Side-chain substitutions in a minibinder against a Methylosinus cupredoxin domain-containing protein

The target was a cupredoxin domain-containing protein from Methylosinus.

Target sequence: MGVLLASFSRAGDERVIDIGDFAFAPSEIRVETGVRIVFVNHDDTPHNVVERKGAFRSKALDTGESFSIVFDKPGEIIYFCGLHPQMTGKVIVSARSDRRG

Starting binder sequence: PSEELRKEMAEEFLEVALRQIRISIANGDAEKAERDVKIAYGLLKAIKAQFGLKSWEEVEKFMRENFGEEFVENMLKILREGKEFVRRANA

Predicted complex (target, then binder):
Amino acid sequence: MGVLLASFSRAGDERVIDIGDFAFAPSEIRVETGVRIVFVNHDDTPHNVVERKGAFRSKALDTGESFSIVFDKPGEIIYFCGLHPQMTGKVIVSARSDRRG
Amino acid sequence: PSEELRKEMAEEFLEVALRQIRISIANGDAEKAERDVKIAYGLLKAIKAQFGLKSWEEVEKFMRENFGEEFVENMLKILREGKEFVRRANA
């Protein structure tokens, strides 16, 4: 029973992070390498996604626009909005060979 | 990120907001135009704070130096047009 939920509900291999009310939601997620992460802006003001160490940044996303990215290496990804740096979030990336659920 | 990257991002944010003002005017949507003008000024306030600028004169100078004269003149024109559009709709 819990194993089915632990199979990670990965239909489509995609996870969504919503940008709204000057925040990323959820603000922290865990994914395996290879999962596509999609950021969608729901705020009236533009936002973007900037990785703290400079590994990537999106363009400014207007309302309804999205940015997607796939992480191929395990690690901790910390990101923020470039013009609203108090808006922060985290992605924890794990290796795919993790067999338990 | 570097100061140069932060400037580039600030310009990108402003470009998106300014485009929305023009769209709202073109569509005759005064409520949205008022919201979009407020969003653009909110971004200017964020720029002022993030780059430690002390006055609106300093913000304008900063933008002319970093985004260019043409960008700033176009921005000021769009903001003026947006405010005028909203004013006429509220008359």

Nothing here was measured in the laboratory: all structures and binding outcomes were computed.

Design 1. Once binder phenylalanine 13 was changed to leucine, the predicted grip was far looser than that of the starting design. From helix 1, Phe13 had rested against target Pro46, His47, Asn48, Ala60, Cys81 and Leu83. Leucine no longer reached Asn48 or Cys81, suggesting that this loop surface suited a flat ring better than a branched hydrophobic side chain. Phe13 stayed.

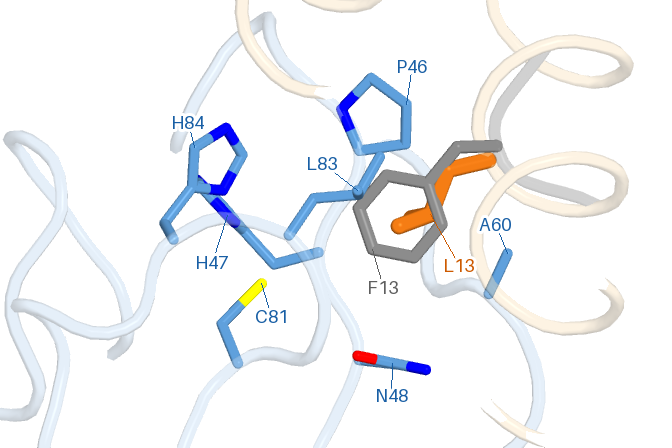
Phenylalanine 13 to leucine, with the old side chain gray, the new one orange and target residues, including Pro46, Asn48 and Cys81, blue. Only one of the repeated predictions is pictured each time, with dashes for its possible hydrogen bonds; the text follows the consensus of the predictions, so the two can differ.

Design 2. With phenylalanine 13 to arginine, glutamine 20 to asparagine and arginine 35 to histidine included, the binder was expected to fall far short of the start. No reliable bound arrangement emerged. The substitutions removed the Phe13 ring and the side chains that had hydrogen-bonded to target Asp62 and formed a salt bridge with target Asp44. Their separate costs were unknown, and none was kept.

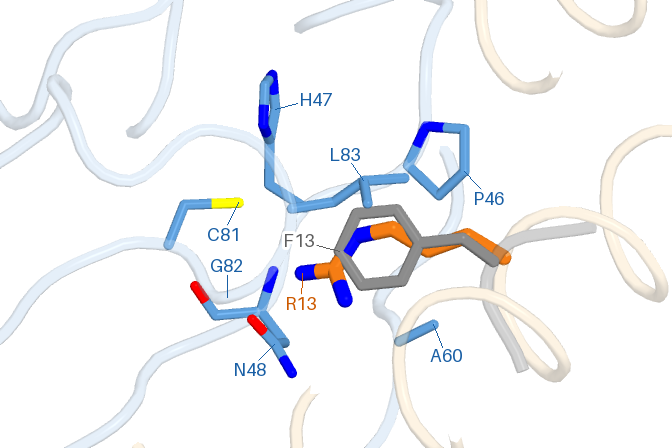
Phenylalanine 13 to arginine, overlaid on the earlier pose near target Pro46, Asn48 and Leu83.

Design 3. Leucine 5 to glutamate, phenylalanine 13 to histidine and leucine 79 to isoleucine versus the starting binder: far weaker in the prediction. Glu5 only grazed target Arg57, where Leu5 had packed, and His13 kept the ring's contacts except target Cys81. Position 79, in helix 4, made no lasting target contact either way. Binder Arg35 also lost its salt bridge to target Asp44. No single substitution could be blamed, and all were dropped.

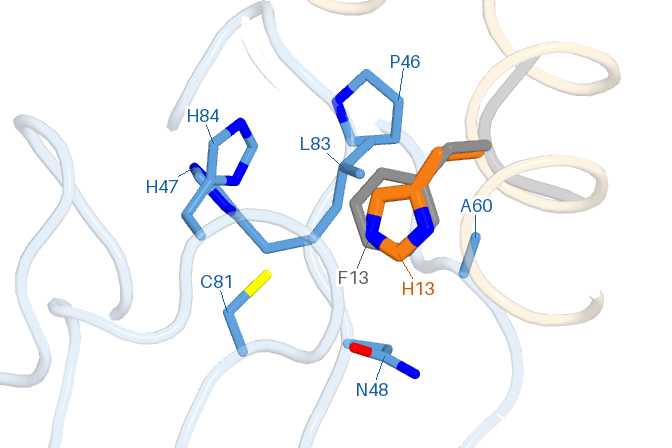
Phenylalanine 13 to histidine beside target Pro46, His47, Asn48 and Cys81.

Design 4. According to the prediction, the isoleucine 39 to arginine variant bound better than the start. In binder helix 2, Ile39 had lain against target Asp44 and Thr45. Arginine formed salt bridges with target Asp44 and Asp62, so its positive charge plausibly suited this acidic patch. Binder Gln20 lost its hydrogen bond to Asp62, while binder Glu12 gained contact with target Lys59 and Ala60, and binder Ile47 with target Leu83. This became the best design so far.

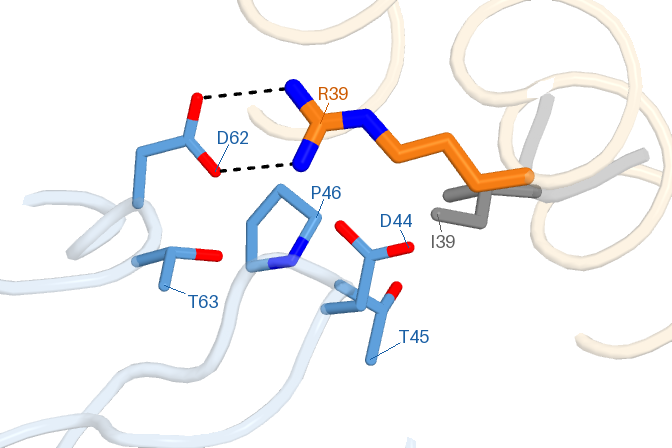
Isoleucine 39 to arginine near target Asp44, Thr45 and Asp62.

Design 5. Once proline 1 to serine, methionine 9 to glutamine and phenylalanine 13 to threonine were made, the modelled binder held far more loosely than the best design so far. Pro1 had touched target Phe80, and Met9 had covered target Val50, Arg57 and Gly82. The variant could not be placed with confidence, perhaps because so much nonpolar surface had turned polar, and it was discarded.

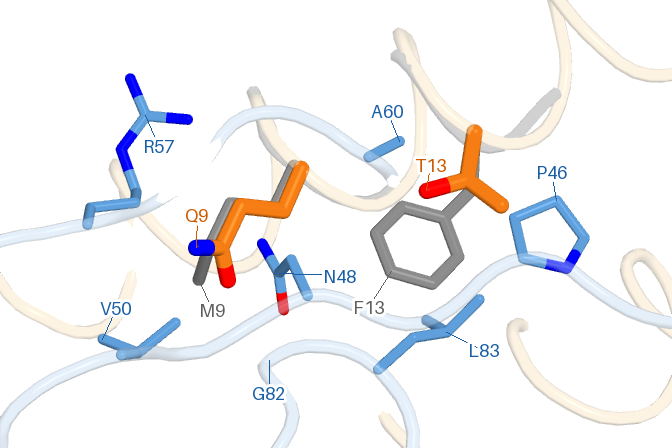
Phenylalanine 13 to threonine and methionine 9 to glutamine, superimposed on the earlier pose near target Pro46, Val50 and Arg57.

Design 6. Carrying valine 16 to isoleucine, arginine 39 to valine and leucine 43 to aspartate, the binder was predicted to underperform the best design so far by a wide margin. Its placement was uncertain. Val16 had touched target Pro46 and Asp62, and Leu43 had sat against target Pro46 and Leu83. A charge beside those last two nonpolar residues could have been costly, but was not tested alone. The set was dropped.

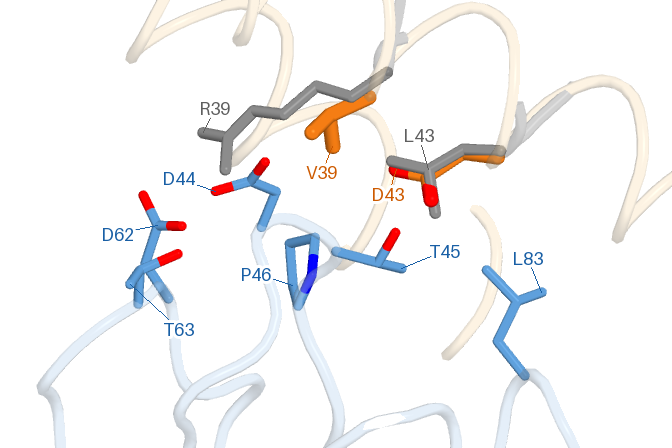
Arginine 39 to valine and leucine 43 to aspartate, with target Asp44, Pro46, Asp62 and Leu83.

Design 7. Binder arginine 39 to tryptophan versus the best design so far: far weaker predicted binding. Tryptophan could not replace the salt bridges to target Asp44 and Asp62, but uncharged isoleucine had already served here, so the bulk of its rigid rings was the likelier problem. No dependable complex was available to confirm this, and Arg39 stayed.

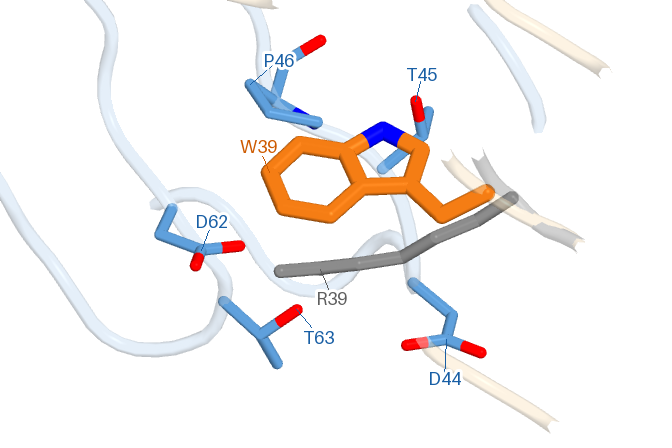
Arginine 39 to tryptophan, laid onto the earlier pose beside target Asp44, Thr45 and Asp62.

Design 8. According to the prediction, the variant with arginine 39 to valine and lysine 61 to arginine bound about as well as the best design so far. Val39 gave up the salt bridges but nestled against target Asp44 and Thr45, and binder Gln20 regained its hydrogen bond to target Asp62, which may have compensated. Position 61, in binder helix 3, had no stable target contact before or after. Neither substitution was adopted.

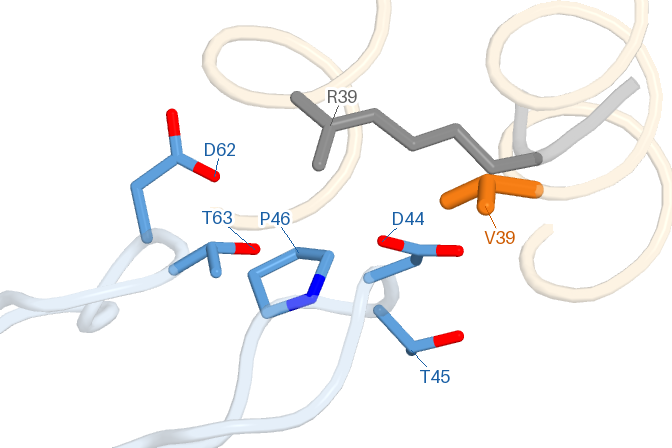
Arginine 39 to valine near target Asp44, Thr45 and Asp62.

Design 9. Once valine 16 to isoleucine, leucine 43 to valine and alanine 46 to leucine were made, the binder's computed grip was far looser than that of the best design so far. The original side chains had together covered target Pro46, Asp62 and Leu83. Enlarging binder positions 16 and 46 may have crowded that surface, although the bound geometry was too uncertain to tell. None was retained.

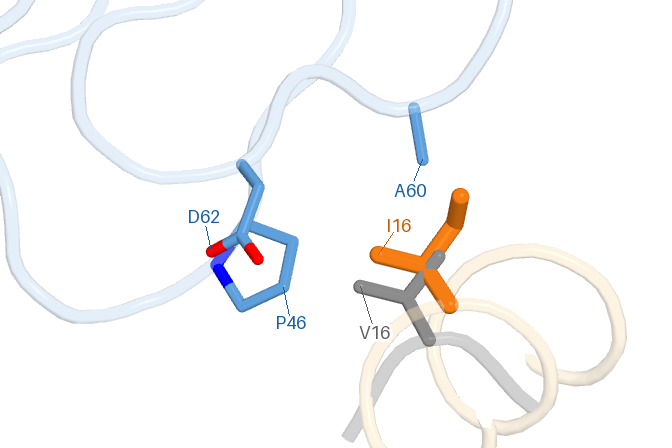
Valine 16 to isoleucine with target Pro46, Ala60 and Asp62.

Design 10. With glutamine 20 to lysine and isoleucine 23 to asparagine included, the binder was expected to outbind the best design so far. Gln20, in helix 1, had only brushed target Asp62. Lys20 formed a salt bridge with it, hydrogen-bonded to target Thr63 and touched target Asp44. Binder Arg39 lost its own bridge to Asp62 and settled against target Phe22 and Thr45. Since binder position 23 made no lasting target contact, lysine was the likelier contributor, though it was not isolated. Both were carried forward.

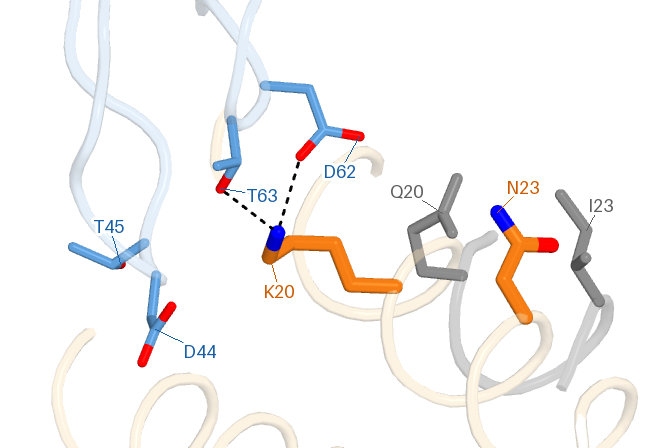
Glutamine 20 to lysine and isoleucine 23 to asparagine, with target Asp44, Asp62 and Thr63.

Design 11. Binder phenylalanine 13 to aspartate versus the best design so far: far weaker, as computed. No trustworthy bound position was found. A short, charged side chain probably could neither cover the surface around target Pro46, Ala60 and Leu83 nor repay the cost of shedding its water there. Phe13 was retained.

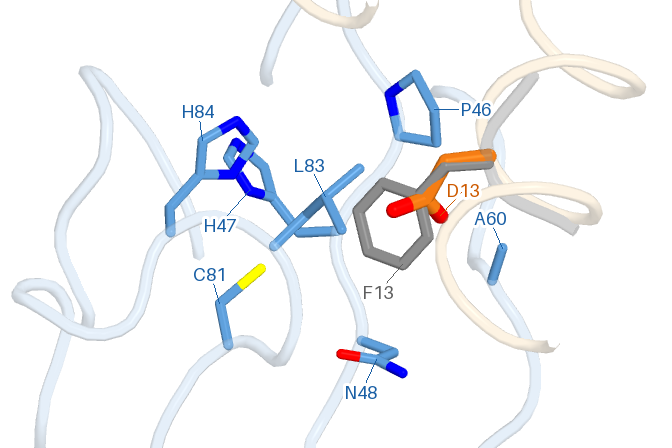
Phenylalanine 13 to aspartate, overlaid on the earlier pose among target Pro46, Ala60 and Leu83.

Design 12. According to the prediction, the arginine 39 to leucine variant bound worse than the best design so far. Leucine still met target Asp44 and Thr45 but missed target Phe22, while binder Lys20 traded packing against Asp44 for a hydrogen bond to its backbone. Valine had been tolerated here, so shape may have mattered more than charge, but the contacts did not settle it. Arg39 remained.

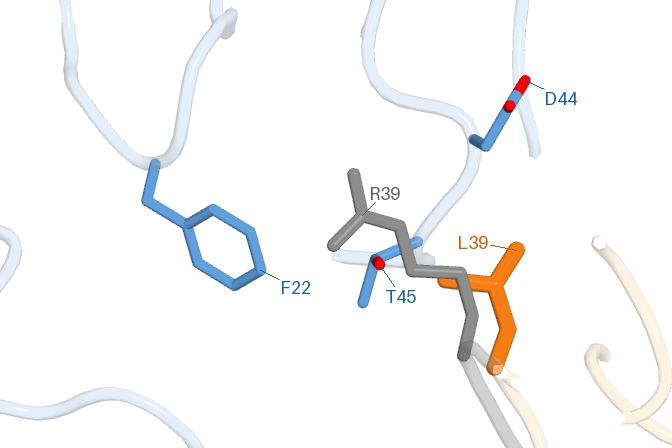
Arginine 39 to leucine beside target Phe22, Asp44 and Thr45.

Design 13. Once alanine 17 to glycine, arginine 39 to valine and glutamine 50 to leucine were made, the binder was predicted to grip more tightly than the best design so far. In helix 2, position 50 exchanged a hydrogen bond to the backbone of target Gly82 for nonpolar contact with target Leu83 and Pro85. Val39 kept target Asp44 and Thr45 but not Phe22, and Gly17 lost alanine's faint touch on target Pro46. Binder Glu12 regained target Lys59 and Ala60, while binder Glu8 lost a salt bridge to target Arg57. The added hydrophobic packing was a plausible but unproven cause, and all three substitutions were kept.

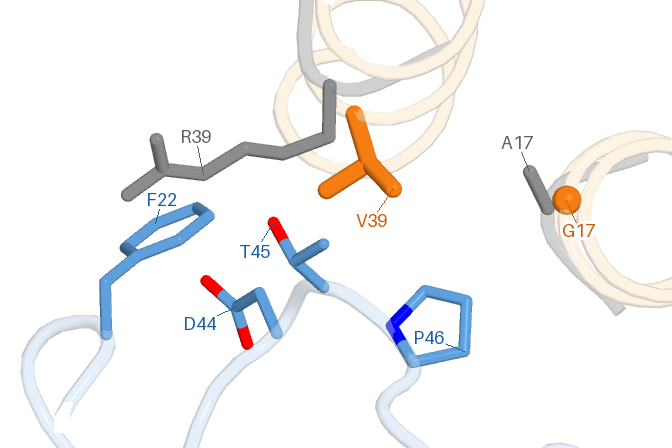
Arginine 39 to valine and alanine 17 to glycine, with target Phe22, Asp44, Thr45 and Pro46.

Design 14. With glutamate 8 to tyrosine, methionine 9 to glutamine and leucine 43 to phenylalanine included, the binder was expected to trail far behind the best design so far. Tyr8 leaned on target Arg57, Gln9 left target Gly82 and hydrogen-bonded to target Asn48, and Phe43 additionally reached target Thr45 and His84. However, binder Phe13 lost target Cys81 and binder Val16 lost target Asp62, hinting that the new contacts disturbed the existing fit. The set was discarded.

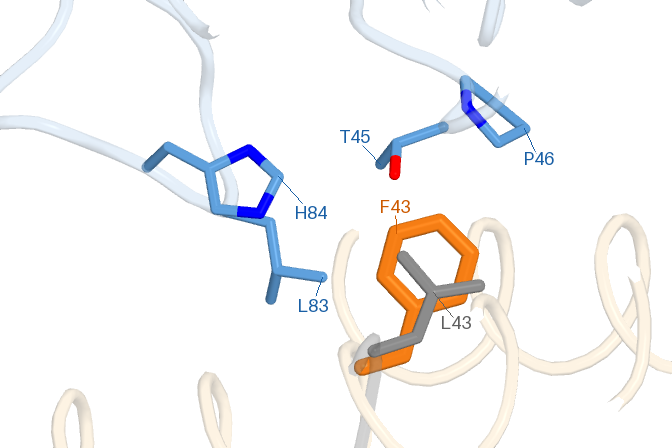
Leucine 43 to phenylalanine near target Thr45, Pro46, Leu83 and His84.

Design 15. Binder leucine 43 to valine versus the best design so far: about equivalent in predicted binding. The shorter side chain kept target Pro46 and lost target Leu83, which other binder residues still covered. This tolerance suggested that design 9 had suffered from its other substitutions or their combination, although the surrounding sequence had since changed. Leu43 stayed.

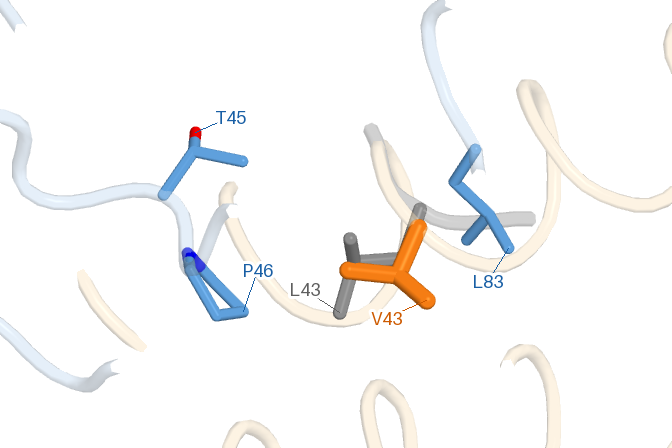
Leucine 43 to valine with target Thr45, Pro46 and Leu83.

Design 16. According to the prediction, the phenylalanine 13 to histidine variant bound much like the best design so far. Histidine lost target Cys81 but preserved the other ring contacts and added a hydrogen bond to the backbone of target Asn48. This supported a preference for a flat ring, and suggested that the loss in design 3 involved its other substitutions or its earlier sequence background. Phe13 was kept.

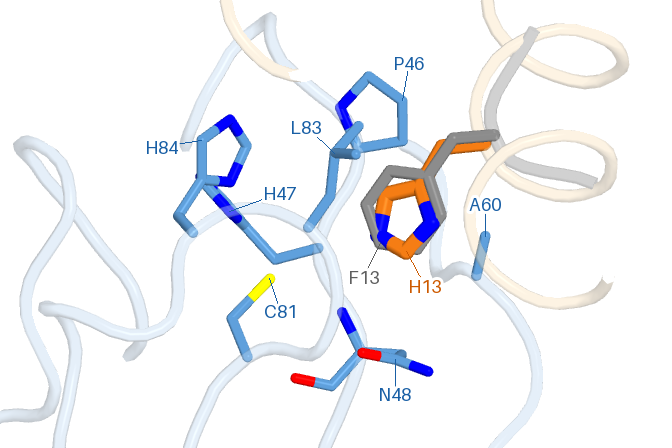
Phenylalanine 13 to histidine among target Pro46, Asn48, Cys81 and Leu83.

The best design overall was design 13, with a confidently modelled interface and far better predicted binding than the start. It differed from the starting binder at Gly17, Lys20, Asn23, Val39 and Leu50.

Final binder sequence: PSEELRKEMAEEFLEVGLRKIRNSIANGDAEKAERDVKVAYGLLKAIKALFGLKSWEEVEKFMRENFGEEFVENMLKILREGKEFVRRANA

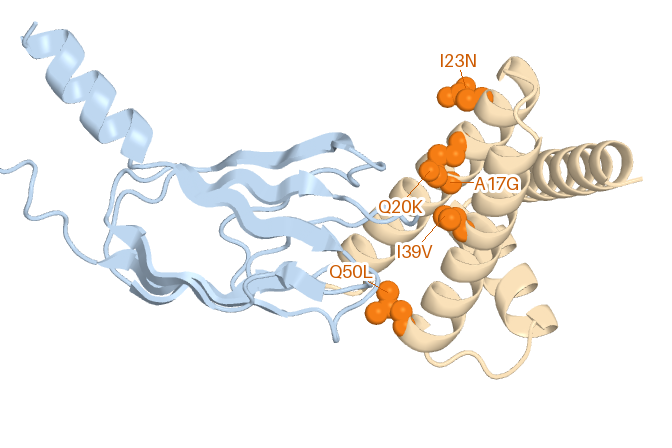
The whole final complex, with the target pale blue, the binder pale orange and side chains that differ from the start as orange spheres.

Against this target, the predictions favored a flat aromatic ring at binder position 13, either phenylalanine or histidine, lying against target Pro46, His47, Asn48, Ala60 and Leu83. Around it they favored modest nonpolar side chains: binder Val16 against target Pro46, leucine or valine at position 43, and binder Ala46, Ile47 and Leu50 over target Leu83. Binder Leu5 and Met9 remained against target Arg57.

At the acidic patch of target Asp44 and Asp62, the predictions favored positive charge, supplied in the end by binder Arg35 and Lys20. Nearby position 39 accepted arginine or compact valine, whereas leucine fared worse and tryptophan far worse. The other clear things to avoid were leucine and aspartate at position 13. Polar replacements at binder positions 5 and 9, larger side chains at 16 and 46, and aspartate or phenylalanine at 43 also warranted caution, though they were tested only alongside other substitutions.